The target was the nitrogen fixation protein NifX from Rhodospirillaceae: MMIAFATQNLTHIDAHFGWAQHFLIYEVSAEGHTYLRTVRFKGALRADGDEGKLPPKLKALRGCALVFASDVGESAHARLSHQGVHPIVRCAGWSIAHALEDLIQTLRVRPSPWVRHAEQRRRLRRSPRRTPRLGFDGGEPTGPIRTRPAHS

The starting design was a 68-residue minibinder: MKSKEEKEFEKEGKYFEEFVEFLEKNPDKESREEREDKIDLALWYYRSIDPDLGEYLARKLRELRRRR

Predicted structure:
Amino acid sequence: MMIAFATQNLTHIDAHFGWAQHFLIYEVSAEGHTYLRTVRFKGALRADGDEGKLPPKLKALRGCALVFASDVGESAHARLSHQGVHPIVRCAGWSIAHALEDLIQTLRVRPSPWVRHAEQRRRLRRSPRRTPRLGFDGGEPTGPIRTRPAHS
Amino acid sequence: MKSKEEKEFEKEGKYFEEFVEFLEKNPDKESREEREDKIDLALWYYRSIDPDLGEYLARKLRELRRRR
Repeated sequence: MMIAFATQNLTHIDAHFGWAQHFLIYEVSAEGHTYLRTVRFKGALRADGDEGKLPPKLKALRGCALVFASDVGESAHARLSHQGVHPIVRCAGWSIAHALEDLIQTLRVRPSPWVRHAEQRRRLRRSPRRTPRLGFDGGEPTGPIRTRPAHS
Repeated sequence: MKSKEEKEFEKEGKYFEEFVEFLEKNPDKESREEREDKIDLALWYYRSIDPDLGEYLARKLRELRRRR
């Protein structure tokens, strides 16, 4: 799953979304994180036109689930929501390394459903996909189901 | 009247609702699984960093889905 960090100094979540000079974009899973790219934004730090402000930032977040920023304005919030991107401002001032480690450690201790699904897909990719797997799928068993636990 | 914490929860609840409403109104942009994964990640991470907020947002999600 892809996430982004709005940053001025490239090491901390220290940028307001609308005025961020950089987005750092990572892919995250329970196994860790992978840096994908840095997106840089030109233009004034003040609102001097539409084309230098939000549209390039919104385009840079395509495919992202989350964006971490120190703050976000209401209009930017609405536009992020229209792309299915949720801004997180409760980690303002954190280092990006800390936020990544916290997220990944949390995923490892309490894996969410999407983490389990992603892990299952990865294991299937390593297995021959052309050969159907027996009985794992948890499909609808139509035969009798054992009602007793394991014998002892 | 409302505490500072309650005002923050309501603000986050409003934003979260808008995020969910957009994902649910745009069925062809992303699969249902991708939409659920995004919502789950957001809720799950809030439950990690602020469990009370995470529970509040989970309740807001249930309320939102019942009204539709």

Nothing here was measured in an experiment; the structures and binding effects were all computed predictions.

The first step was L41->M + Y46->M, in the binder's second helix. L41 lay against target M1 and L66, while Y46 hydrogen-bonded to target H86 and touched R90. The pair was predicted to be neutral and was not kept. M41 additionally reached target L103, L107 and W114, and M46 traded H86 for I88, so gains and losses may have cancelled.

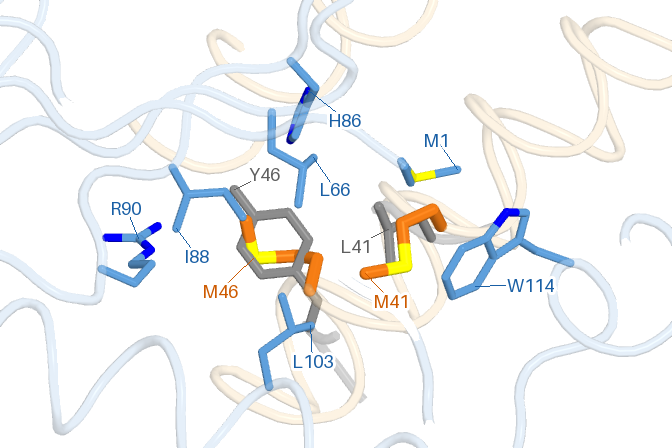
L41->M + Y46->M is shown with old side chains gray, new ones orange and target residues, including M1, L66 and H86, blue. Only one of the repeated predictions is pictured each time, with dashes for its possible hydrogen bonds; the text goes by what most predictions agree on, which may be fewer bonds.

Next, D50->P replaced a binder loop aspartate that formed a salt bridge with target R90. Computed binding went down. No reliable pose emerged, perhaps because proline removed the charge and restricted the loop's backbone.

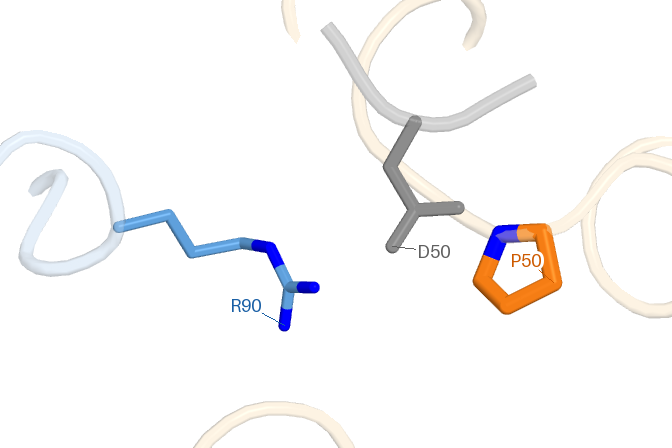
D50->P is overlaid on the earlier pose beside target R90.

Y15->F + L41->P + W44->T altered the binder's contacts with target H77, with M1 and L66, and with R110, respectively. It came out behind in the prediction, with its placement uncertain. Proline inside a helix was a natural suspect, although it was not tested alone.

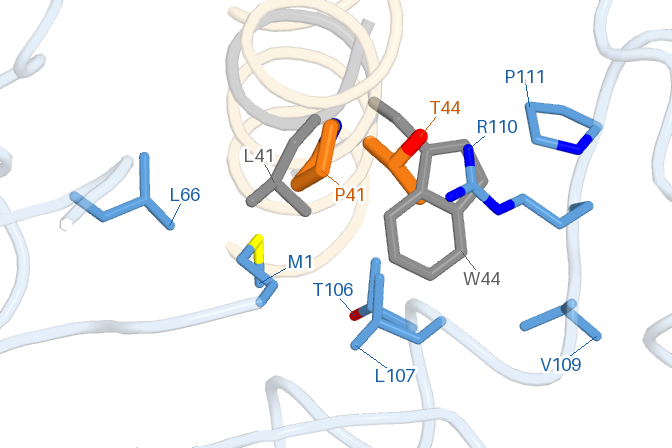
L41->P + W44->T appears near target M1, L66 and R110.

In F19->L + L23->N + Y45->M, binder F19 had covered target G84 through H86, L23 had touched G84, and Y45 had sat among F68, I88, C91 and L103, hydrogen-bonding to D102. The step was predicted to be deleterious. The pose was unresolved, plausibly because two aromatic rings and a leucine's nonpolar surface disappeared together.

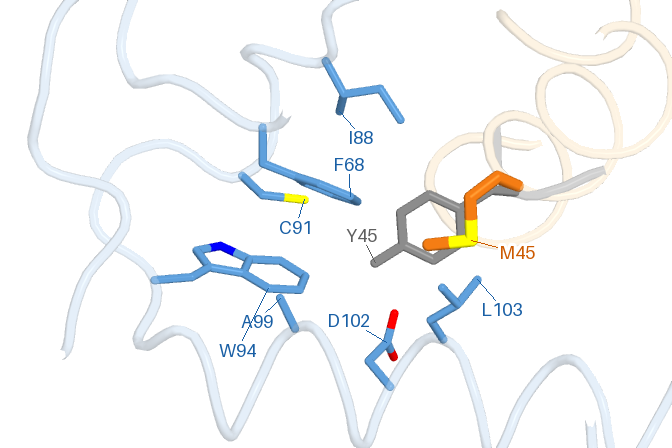
Y45->M is overlaid on the earlier pose among target F68, I88 and L103.

Then came F22->K + D37->F + W44->S. Binder F22 had rested on target S81 through G84, D37 had grazed M1 and H117, and W44 had leaned on R110. Computed binding fell, and without a dependable pose no single substitution could be blamed.

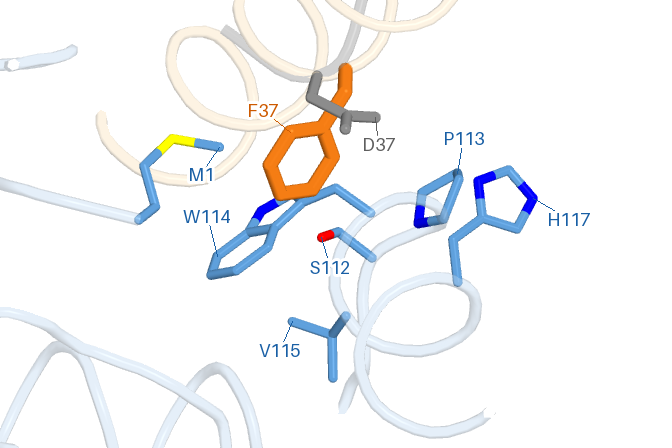
D37->F is overlaid on the earlier pose near target M1, W114 and H117.

Y15->H changed only the first-helix ring that lay against target H77. It came out behind the starting design in the prediction. Its placement was unclear; the smaller, more polar ring may have covered that histidine less well.

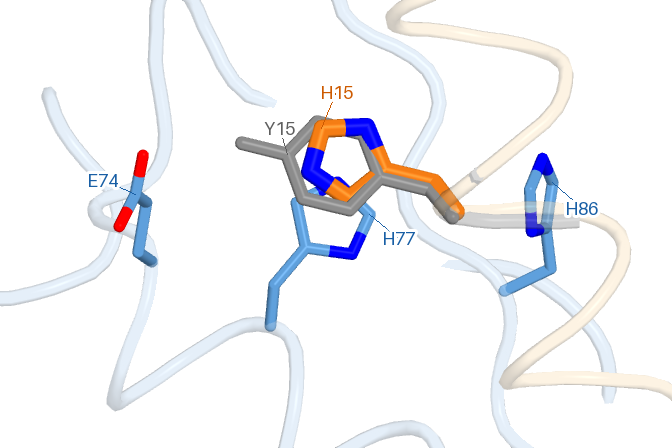
Y15->H is overlaid on the earlier pose near target E74 and H77.

F19->W enlarged the first-helix ring over target G84, V85 and H86. This was predicted to be beneficial and became the running best. W19 kept those contacts and added a hydrogen bond to the G84 backbone, though binder S48 lost its bond to target T106. The likely advantage was the indole NH, a donor that phenylalanine lacks.

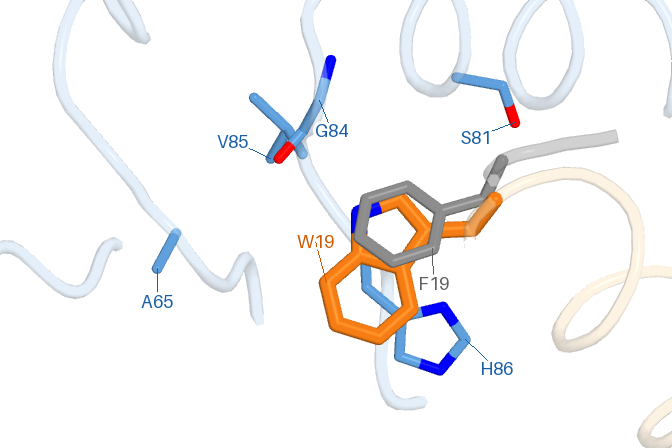
F19->W is shown against target G84, V85 and H86.

W19->N put a small amide in place of that ring and its bond to target G84. Computed binding went down sharply, and no trustworthy pose remained. Asparagine can also donate hydrogen bonds, which suggested that the broad aromatic surface mattered too.

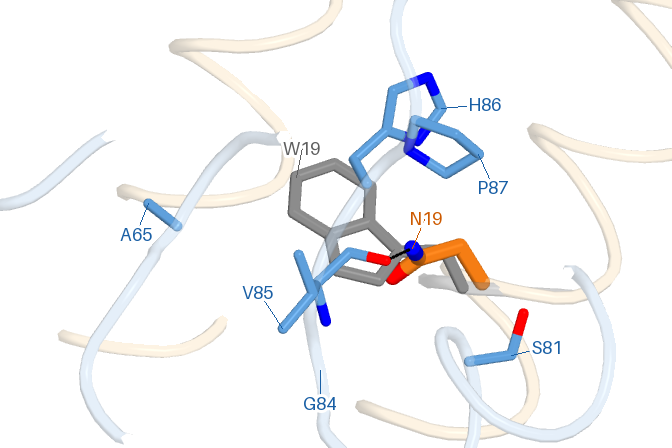
W19->N appears beside target G84, V85 and H86.

Y46->K replaced the binder tyrosine that touched and hydrogen-bonded to target H86. The prediction put it behind the running best. The binder adopted a different pose, with K46 against target V109. Since methionine had been tolerated in a pair, the positive charge seemed a likelier problem than the missing bond.

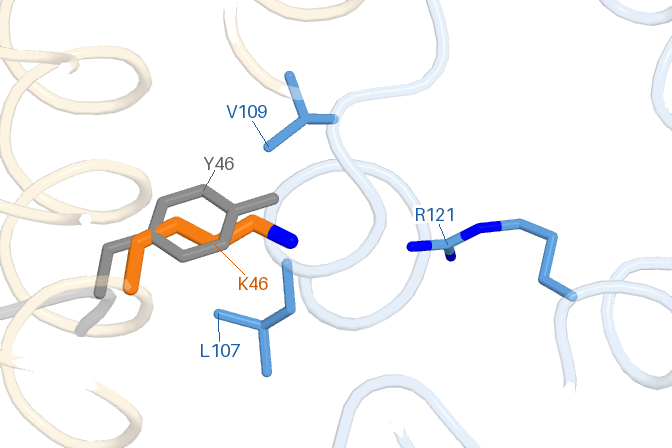
Y46->K is shown near target L107 and V109, with the old binder overlaid on the new pose.

In F16->V + R62->K, binder F16 had contacted target H86, while R62, in the third helix, had no steady partner. The pair was predicted to be strongly deleterious and gave no clear pose. Losing the ring seemed the likelier cause, especially as valine also suits helices poorly.

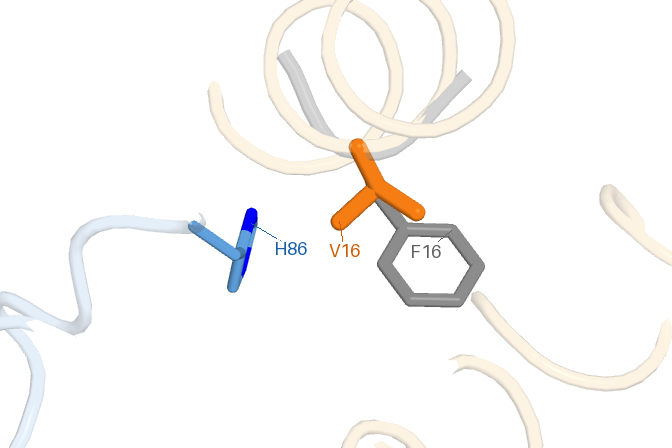
F16->V is overlaid on the earlier pose beside target H86.

E18->K + F22->L + L41->M followed. Binder E18 had skimmed target S81, F22 had covered S81 through G84, and L41 had met M1, L103 and L107. The variant came out far behind in the prediction, its pose uncertain. M41 had been tolerated earlier, which pointed tentatively to the first-helix substitutions.

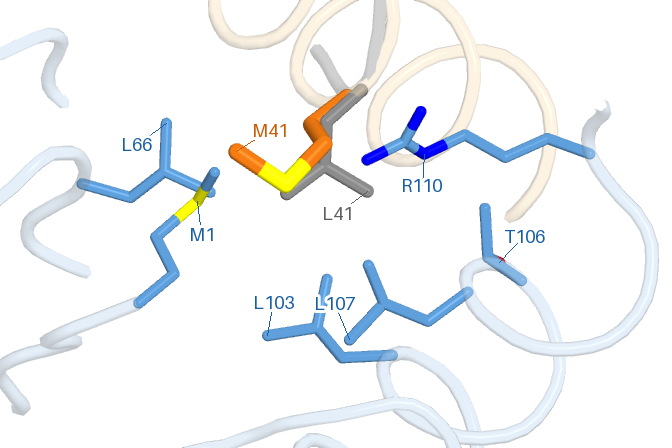
L41->M is overlaid on the earlier pose among target M1, L103 and L107.

L41->Q changed just that leucine, between target M1, L103 and L107. Computed binding dropped steeply. The binder could not be placed reliably, probably because a polar amide gives up water for little return among such oily neighbours.

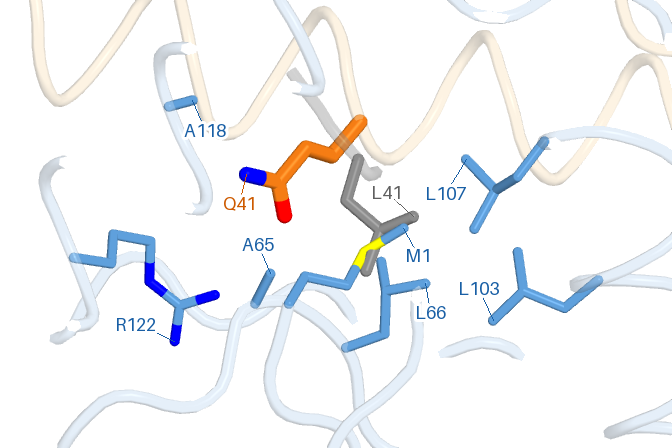
L41->Q is shown with target M1, L66, L103 and L107.

F22->Y + W44->D altered the binder ring on target S81 through G84 and the one on R110 and P111. The pair came out ahead in the prediction and was carried forward. Y22 kept its contacts and hydrogen-bonded to the target H82 backbone, whereas D44 only brushed T106 and R110, and binder D40 lost its salt bridge to R110. The new hydrogen bond was a plausible contributor, but neither substitution was isolated.

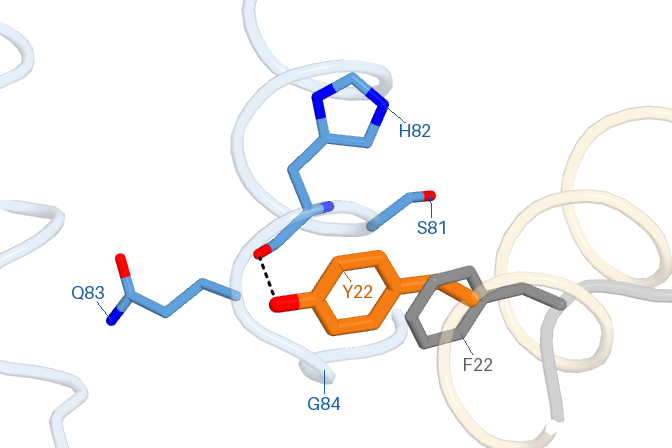
F22->Y is shown against target S81, H82, Q83 and G84.

In E24->A + L41->F + D44->W, binder E24 had lacked a steady contact, L41 had nestled among target M1, L103, T106 and L107, and D44 had made only glancing contact. The step was predicted to be highly deleterious, leaving the pose undetermined. Earlier running bests had carried W44, so crowding by F41 was one possible explanation.

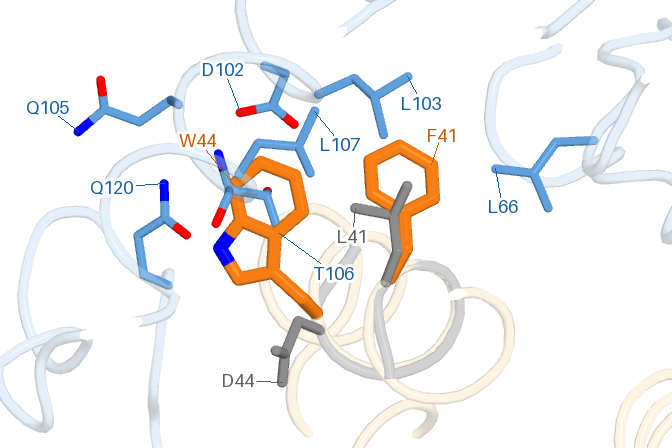
L41->F + D44->W is overlaid on the earlier pose near target L103, T106 and L107.

Y15->H was then tried on the current running best, where the tyrosine still touched target H77. Computed binding went far down. Again there was no credible pose, supporting the idea that this site preferred the larger ring.

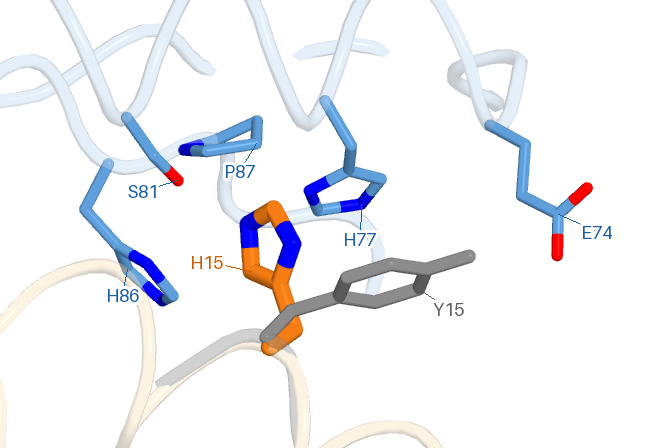
Y15->H is overlaid on the earlier pose near target H77 and S81.

F9->W + Y46->F + S48->V involved two peripheral binder residues, F9 near target R90 and S48 near D102 and T106, along with Y46, which bonded to H86 and touched I88 and R90. It finished far behind in the prediction. No pose was dependable, and the contacts did not explain so large a drop, since M46 had also lacked the hydroxyl.

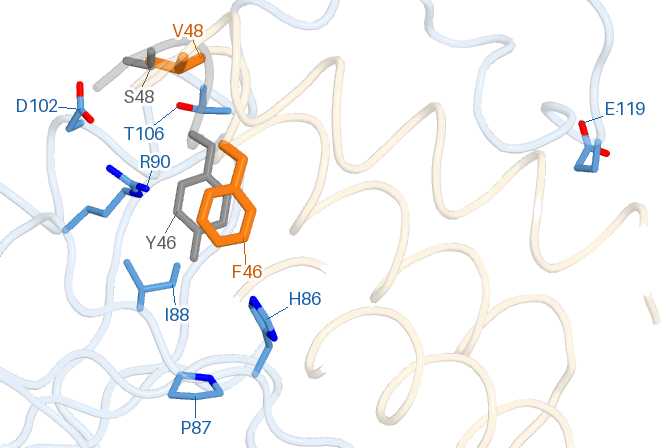
Y46->F + S48->V appears near target H86, I88 and T106.

With D37->R + I49->Y, the binder changed an aspartate paired with target R110 and an isoleucine against target W94. Computed binding fell heavily, and the placement was unresolved. Repulsion between the arginines, the tyrosine's bulk, or both could have been responsible.

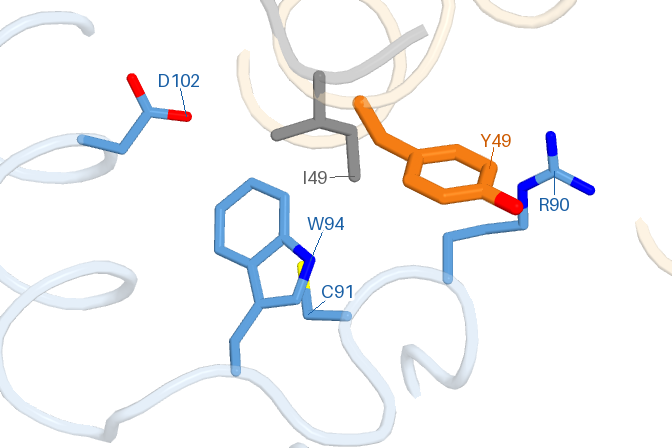
I49->Y is overlaid on the earlier pose near target R90, C91 and W94.

Y45->F removed a hydroxyl that now bonded to the target A99 backbone, from a ring surrounded by target F68, I88, C91, D102 and L103. It was predicted to be beneficial and became the running best. F45 retained all the ring's packing. In this largely nonpolar pocket, the hydrogen bond may not have repaid the cost of burying the hydroxyl.

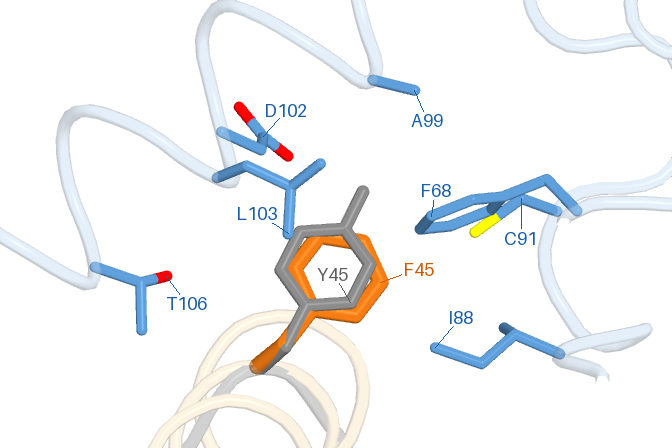
Y45->F is shown among target F68, I88, A99 and L103.

In K11->R + E18->D + S48->R, binder K11 had no steady partner, while E18 and S48 only grazed target S81 and T106, respectively. Computed binding went up, and the set was kept. In a shifted pose, R11 formed a salt bridge with target D71, D18 met target H77, and R48 paired with target D102 while touching Q105. Binder W19 also reached target L66, though Y22 left Q83. Complementary charges at the rim probably helped, but the credit could not be divided.

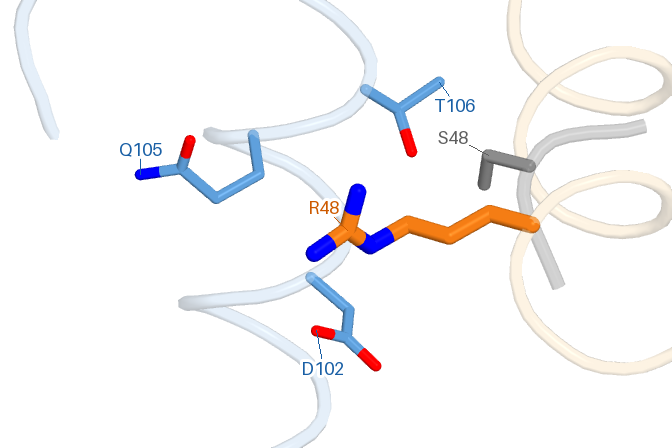
S48->R is shown beside target D102, Q105 and T106.

That design was the overall best, far ahead of the start in the prediction and with a confidently modelled interface. It carried K11->R + E18->D + F19->W + F22->Y + W44->D + Y45->F + S48->R, giving this sequence: MKSKEEKEFEREGKYFEDWVEYLEKNPDKESREEREDKIDLALDFYRRIDPDLGEYLARKLRELRRRR

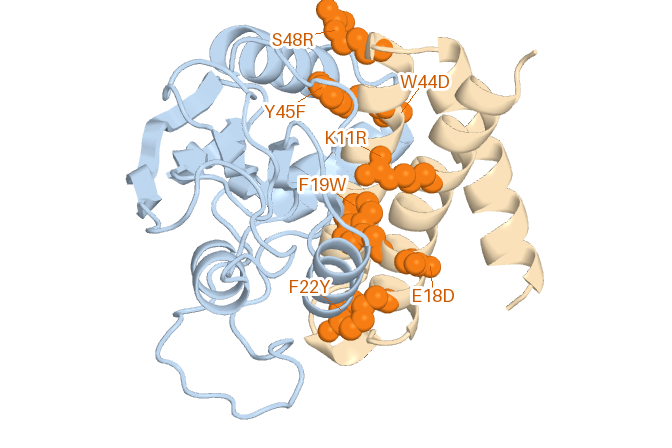
The final complex is shown with the target pale blue, the binder pale orange and the substituted side chains as orange spheres.

What the predictions favored against NifX was a first helix lined with aromatic rings: binder Y15 on target H77, F16 on H86, and W19 and Y22 combining packing with hydrogen bonds to the backbone of G84 and H82. On the second helix they favored a medium-sized nonpolar residue at 41 against target M1, L103 and L107, phenylalanine at 45 in the pocket by F68 and I88, and an uncharged residue such as tyrosine at 46.

Around that core, the favored design matched charges, with binder R11 and R48 facing target D71 and D102, binder E12 and D50 facing target R90, and binder D40 and D44 facing target R110. The predictions argued against smaller polar residues at binder positions 15 and 19, glutamine at 41, lysine at 46 and proline at 50. Less certainly, because those substitutions came in groups, they also discouraged removing the rings at 16 and 22, placing proline or phenylalanine at 41, and reversing the charge at 37.